Substitutions in a helical minibinder against a COQ10 START domain protein

The starting design was a 77-residue, three-helix minibinder that laid its second helix across a patch of strands on its target, a coenzyme Q-binding protein COQ10 START domain-containing protein from a Marinimicrobia bacterium. Every structure and outcome described here was computed by prediction, and none was measured.

Target sequence: MKVYEITAKQIINRPITEVFDFFSRAENLSVVTPEKLGFQILTPTPIKMDKGAIIDYTIRLMGLRVRWRSLITAYDPLYSFTDEQIKGPYSFWHHTHDFRQTNNGVEITDRVCYVAPFGLLGRITNWLWIQHDLKQIFEYRRSVINELFSTEKYKLYTSDTNHGAIA

Starting design: DDDDEEYAALVGEAPPGDEDAIEFYELQLPKLARKIAVLQERVARDPNDEQARDLLRRVQKAYDRALREYERLKANQ

Structure prediction before any mutation:
């Protein structure tokens, strides 16, 4: 069985409290997800992020809308949180978000560990398709995050403003 | 059939071959146990949380089945 891992790191020169607040709001996931995936949260918003939070959403994969349910299995404000797939397209999905204050700003580390669906064929498929798609998603996420935080547009999505305002 | 679909959605499908399947369960079982513990804590905070109670019951059922399959494979080593 093959466990795949993707790690993405990014430094944001903003207060860690504001950075963590933006990323710990599940409704903001749509802002950093490519539009072609059609990300749609089904769980009523605003979602109280805490250990045990259950988040239902859909995404479009290969033209099909797939339902995904995540559980927040760890939540340490300002430091980290973990979401794991309960039901979804992967055999296993574990995503850790780490936040660390550095001399150059807040370093965000995303570490995703996953097992592709359905055995050996899934491992071959991941080599060609899933890893490429995930890498593109994280590159898009990186680009959007850079813009939001460099221009202060992220404040449209924090507790100090009405949620749902989109820049 | 519905039970099998629910199981596959919660646990995933083990690869063919006993050694690969054992490795799969050795990865999955601790992660499922972690999810169960988190859901148990949520139910303890609010026993009337029907969503958490229902999900806990379903994940526990899937875990127990996965554990039985793992133990069967280990017994045949």

Target residues are always labelled as such, and all others belong to the binder. One end of helix 2 covered target M1 and F92, its middle rested on target L71, T73 and I86, and its far end reached target K51 and G52. Helix 1 flanked it near target K87, and helix 3 leaned on target I54. Each design was made from the best one so far, called the parent.

The first design, L10V with E41A, was expected to be a weaker binder than the start. L10 had rested against target I86 and K87, and E41 had formed a salt bridge with target K51. Valine has less reach and alanine has no charge, so either could have contributed, but the variant could not be placed reliably. Both were dropped.

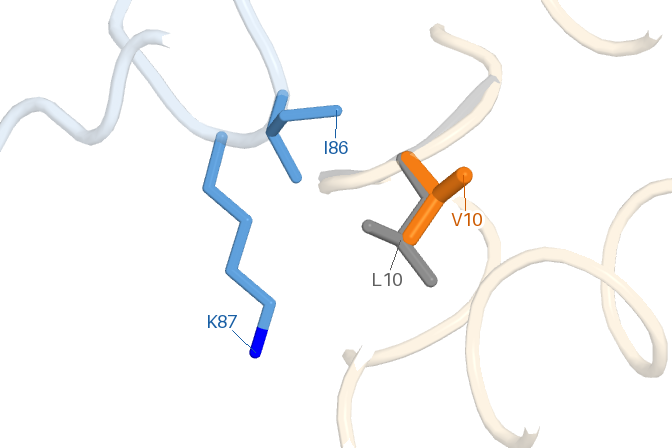
L10V overlaid on the parent's pose near target I86 and K87, with the old side chain gray, the new one orange and target residues blue. Each close-up shows one of several predicted models, with close polar atoms joined by dashes; the text counts only contacts that most of the models share.

R58V, in helix 3, also gave a weaker predicted binder. R58 had sat close to the like charge of target K87, whereas valine made no lasting contact, and K31 picked up target H94. Removing a possible repulsion might have seemed helpful, so the contacts did not explain the loss. The parent stayed.

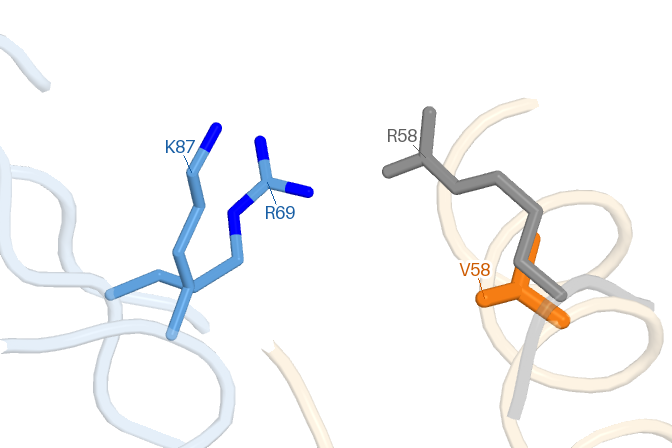
R58V beside target R69 and K87.

With I22L, the design was expected to be a stronger binder, and it became the parent. Neither side chain at this helix 2 position touched the target steadily. Nearby, however, D20 gained a hydrogen bond to the backbone of target M1, and L27 settled against target F92. Any benefit was presumably indirect, perhaps through the seating of the helix.

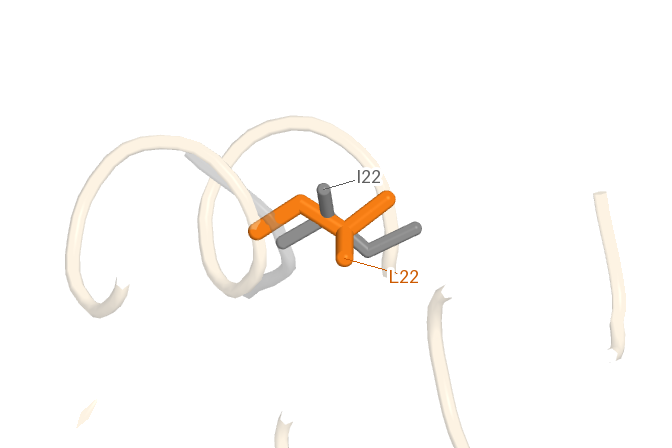
I22L, with no target residue close enough to be drawn.

Combining E6Q, A9F, L10F and D20S produced a much weaker expected binder with no dependable placement, and the set was discarded. In the parent, E6 had paired with target K87, A9 and L10 had lain against that lysine, and L10 had also touched target I86. Losing two acids, including the D20 that held target M1, or crowding helix 1 with two rings could each have been responsible.

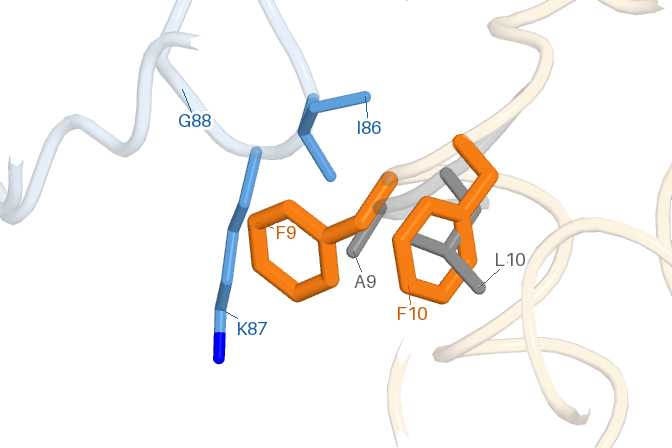
A9F and L10F near target I86, K87 and G88.

R34F with V38Q was likewise expected to bind far more weakly and was set aside. R34 had only grazed target T73, A74 and E84, while V38 had nestled among target K51, L71 and T73. A longer, polar glutamine may have suited that snug spot poorly, though the placement was uncertain and the phenylalanine's share could not be separated.

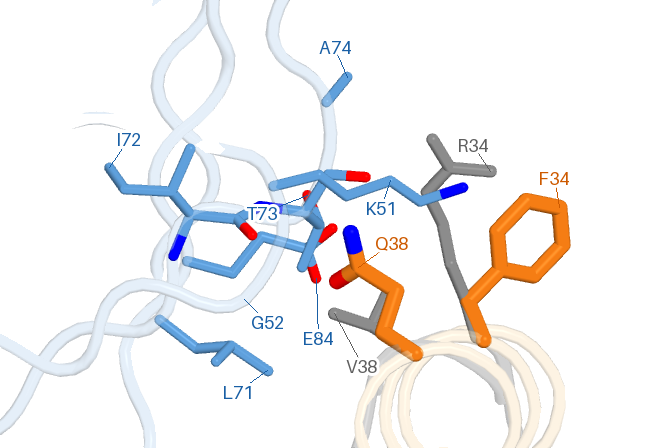
V38Q and R34F overlaid on the parent's pose, with target residues including K51, L71, T73 and E84.

A9E and R58K together gave a stronger predicted binder, and both were carried forward. E9 kept alanine's contact with target K87 and added a salt bridge to it. K58 made no steady contact, ending the arginine's close approach to target R69 and K87, although R34 now sat near the like charge of target K51. Better charge matching around target K87 was a plausible reason, but neither substitution was tested alone.

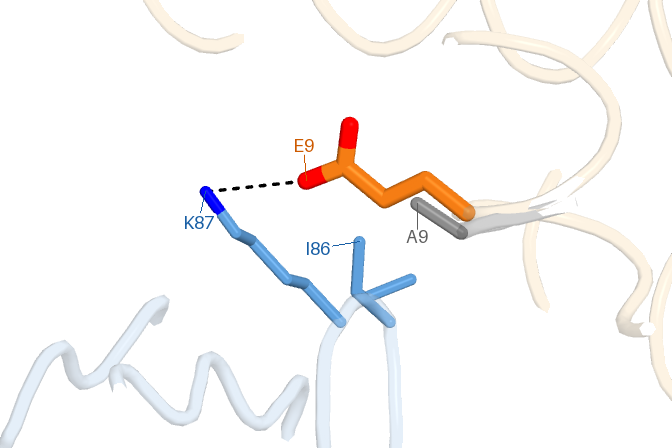
A9E next to target I86 and K87.

D20V alone was expected to make a much weaker binder, so D20 stayed. Valine still touched target M1 but could not hydrogen bond to its backbone. New contacts elsewhere, including a salt bridge from R34 to target E84, did not compensate. The lost hydrogen bond was the likeliest cause, although aspartate also tends to stabilize the first turn of a helix.

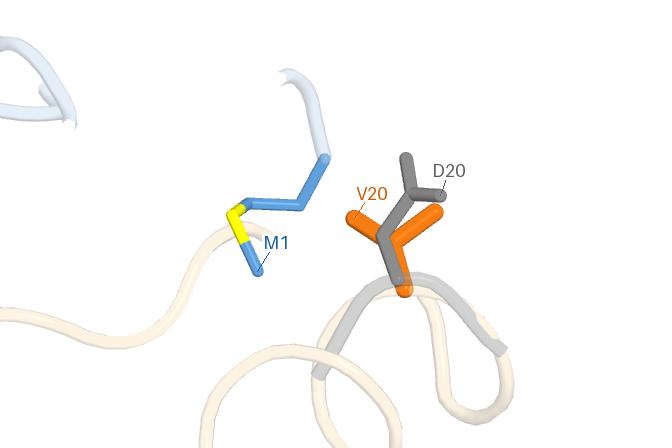
D20V alongside target M1.

A large drop in predicted binding also followed L55M, which was not kept. The helix 3 leucine had touched target I54, and methionine extended to target R69 and I86 as well. Meanwhile K35 lost target I86 and R42 lost target I54. The longer side chain may have gained its contacts at the expense of helix 2 in this parent.

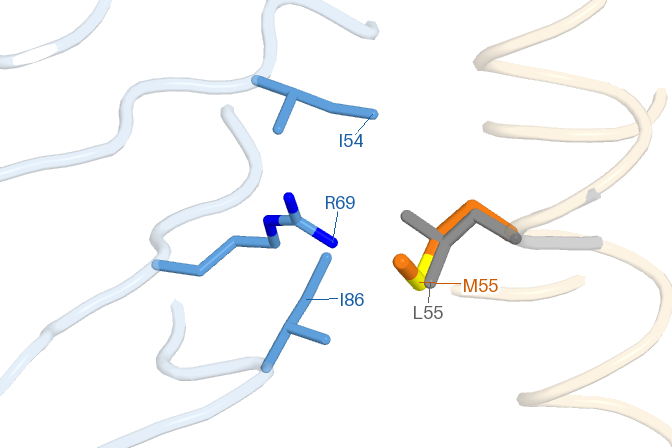
L55M with target I54, R69 and I86.

The design carrying E9H, L27R, E41D and R45Q was expected to be a far weaker binder and went no further. It altered the salt bridges from E9 to target K87 and from E41 to target K51, along with the hydrogen bond from R45 to the backbone of target K51. It also put a charge where L27 had covered target F92. With no trustworthy placement, the loss could not be traced to any one change.

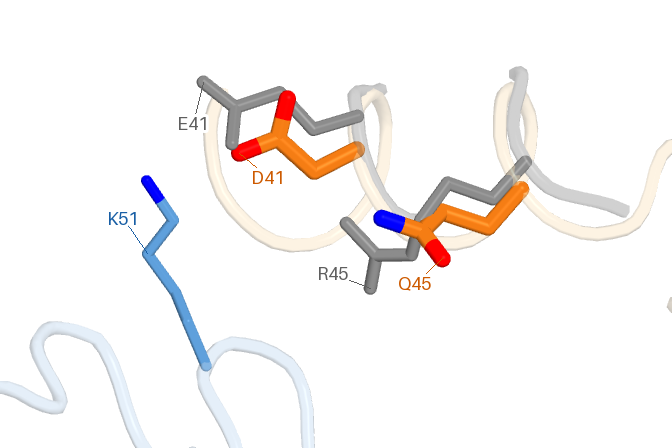
E41D and R45Q overlaid on the parent's pose beside target K51.

Pairing E9R with F24K again gave a much weaker expected binder, and the parent was retained. Arginine put a positive charge where E9 had paired with target K87, and lysine replaced a ring that had lain on target M1 and S91. Repulsion and lost nonpolar packing were both reasonable suspects, though the predicted complex was too uncertain to show either.

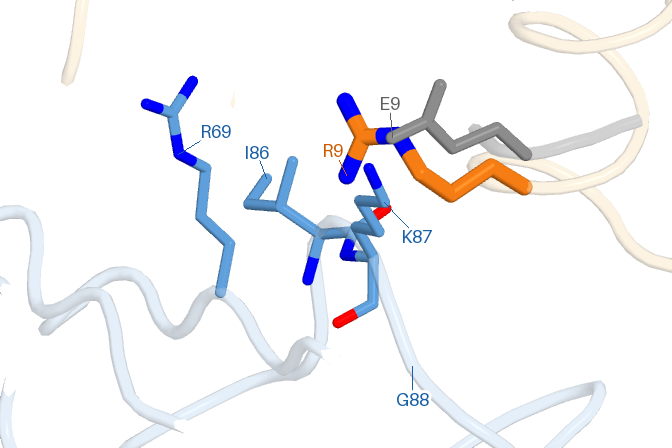
E9R overlaid on the parent's pose near target R69, I86, K87 and G88.

V38F by itself was predicted to bind far more weakly and was rejected. Valine had fitted against target K51, L71 and T73, and with phenylalanine the binder found no reliable position. The simplest inference was that the helix ran too close to the target here to admit a ring.

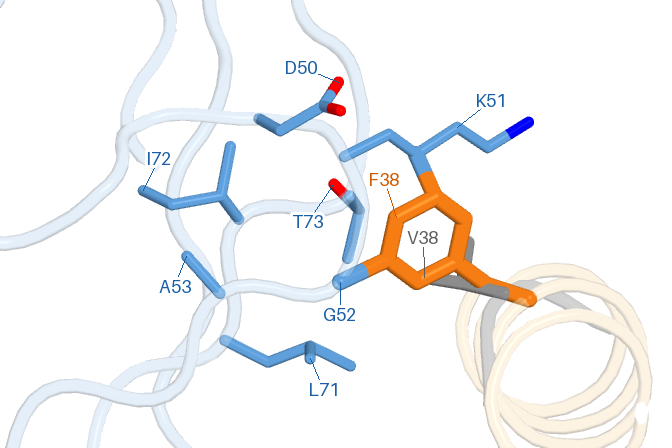
V38F among target residues including K51, G52, L71 and T73.

A14S, K31R, K35V and V59A yielded a design expected to be a stronger binder, which became the parent. K35 had touched target L71, E84 and I86 and hydrogen bonded to the backbone of target Q85. V35 kept the nonpolar contacts with target L71 and I86, while R31 took over the backbone bond, staying on target F92 but leaving target H94. R34 traded a backbone bond to target T73 and its proximity to target K51 for a salt bridge with target E84. E23 and L27 gained contacts with target M1 as P15 lost its own.

This looked like a useful division of labor, with a small nonpolar residue on the hydrophobic patch and arginines handling the polar groups. Still, the four came together, and positions 14 and 59, which had no steady target contact before or after, may have acted through the fold.

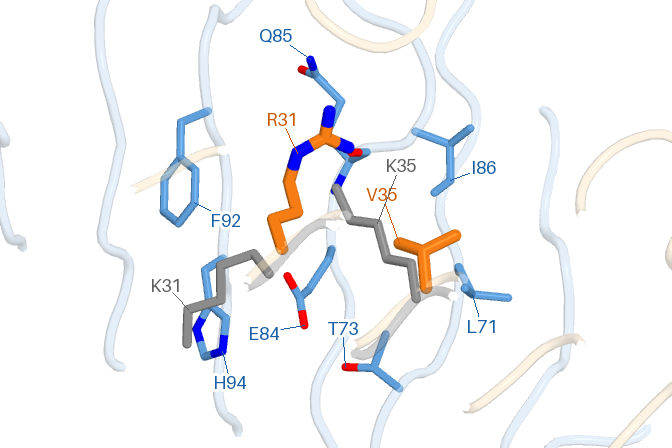
K35V and K31R facing target residues including L71, E84, Q85, I86 and F92.

E9T with L39A left expected binding about the same, so the parent stood. Threonine touched target K87 without a salt bridge, and alanine gave up the contact of L39 with target L71. L55 shifted from target I54 to target L71, and L10 replaced V35 on target I86. Neither original side chain seemed indispensable, perhaps because the surrounding packing could adjust.

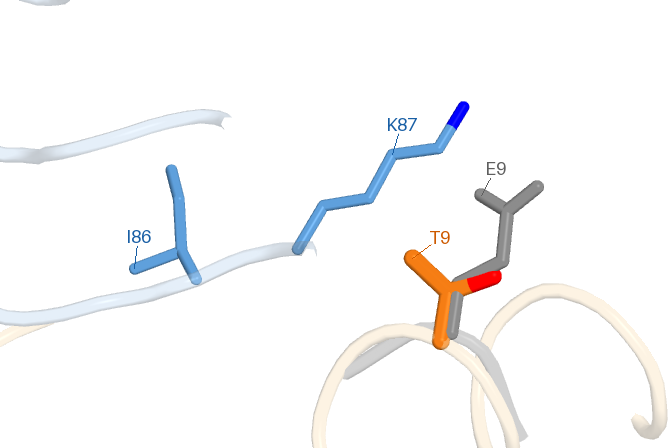
E9T beside target I86 and K87.

L55E was also expected to bind about as well as the parent and was not adopted. Glutamate stayed on target I54 and formed a salt bridge with target R69, giving up target I86, which L10 picked up. K58 also came near the like charge of target R69, so the gains and costs may have cancelled.

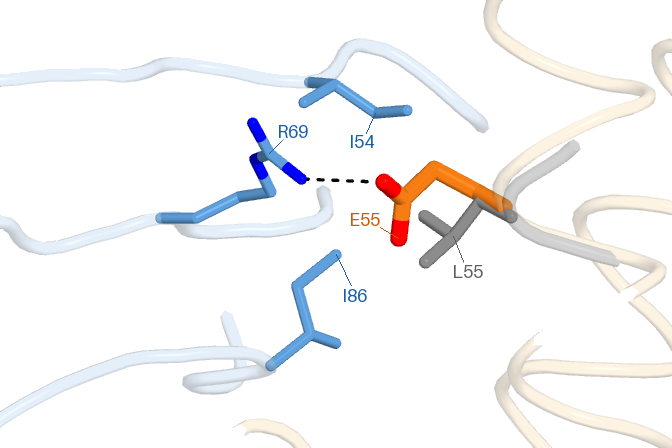
L55E near target I54, R69 and I86.

A much weaker binder was predicted for E9D, E23M, L27N and R42K, and none was kept. D9 preserved the salt bridge to target K87, and K42 the bond to the backbone of target G52. The visible losses clustered around target M1: M23 lacked the backbone hydrogen bond of E23, D20 lost its packing there, and N27 only brushed target M1 and F92, where leucine had sat firmly. That pointed toward positions 23 and 27 without isolating either.

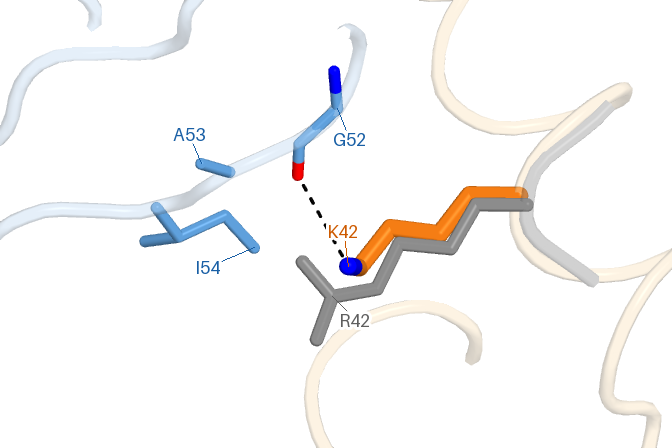
R42K with target G52, A53 and I54.

L22I with R72E made essentially no difference to expected binding, and the parent remained. Neither position contacted the target steadily before or after. Since this reversed the earlier I22L, the leucine's advantage may have depended on its background, or R72E may have offset its loss.

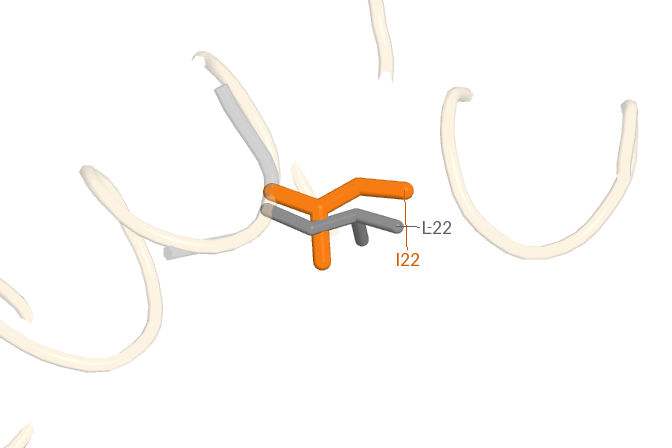
L22I, with no target residue within drawing distance.

R34A combined with L55M was expected to be a weaker binder and was dropped. Alanine removed the salt bridge to target E84, while methionine kept target I54 and I86 and added target R69. Because L55M alone had been costly in an earlier parent, the decline could not be assigned to the missing salt bridge.

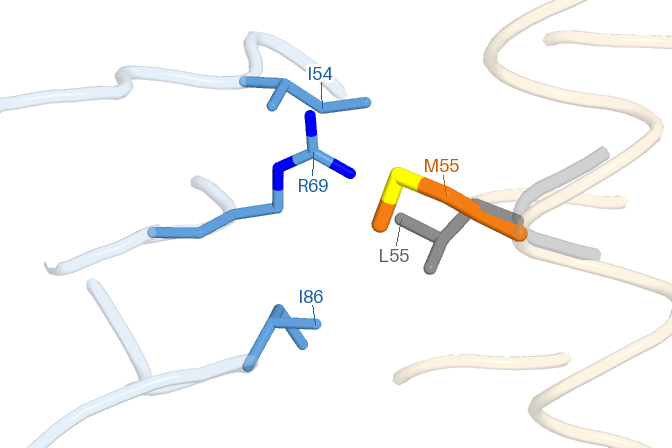
L55M against target I54, R69 and I86.

The best design overall carried A9E, A14S, I22L, K31R, K35V, R58K and V59A. Its interface was predicted with confidence, and it was expected to be a much stronger binder than the start.

Final design: DDDDEEYAELVGESPPGDEDALEFYELQLPRLARVIAVLQERVARDPNDEQARDLLRKAQKAYDRALREYERLKANQ

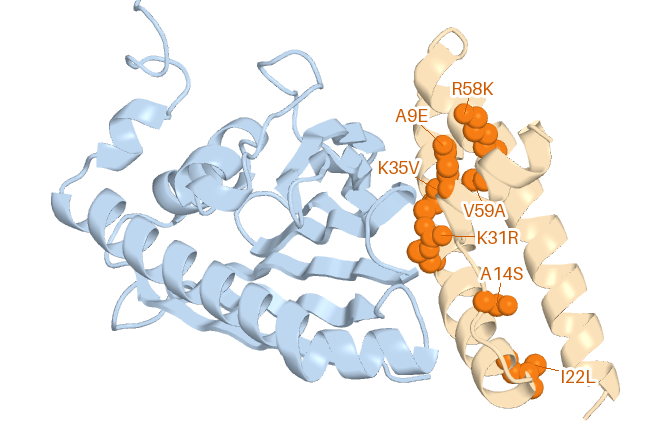
The whole final complex, with the target pale blue, the binder pale orange and side chains that differ from the start as orange spheres.

For this target, the predictions favored an interface carried by helix 2, with compact nonpolar residues at 35 and 38 over target L71, T73 and I86. At one end they favored F24 and L27 on the surface formed by target M1 and F92, with D20 and E23 bonding to the backbone of target M1. Long polar side chains completed the face: R31 at the backbone of target Q85, R34 at target E84, and E41, R42 and R45 around target K51 and G52. Within that helix's contacts, single substitutions directly supported D20 and V38, while the rest relied on grouped changes and modelled contacts.

On the flanks, the predictions favored glutamate at 9 together with lysine at 58 near target K87, although threonine at 9 was tolerated alongside alanine at 39. Position 55 accepted leucine or glutamate. They disfavored a ring at 38, valine at 20 or 58, methionine at 55, and combinations that made 24 or 27 polar or set a positive charge at 9. Extra contacts from one side chain did not by themselves mean stronger predicted binding, particularly when its neighbors lost theirs.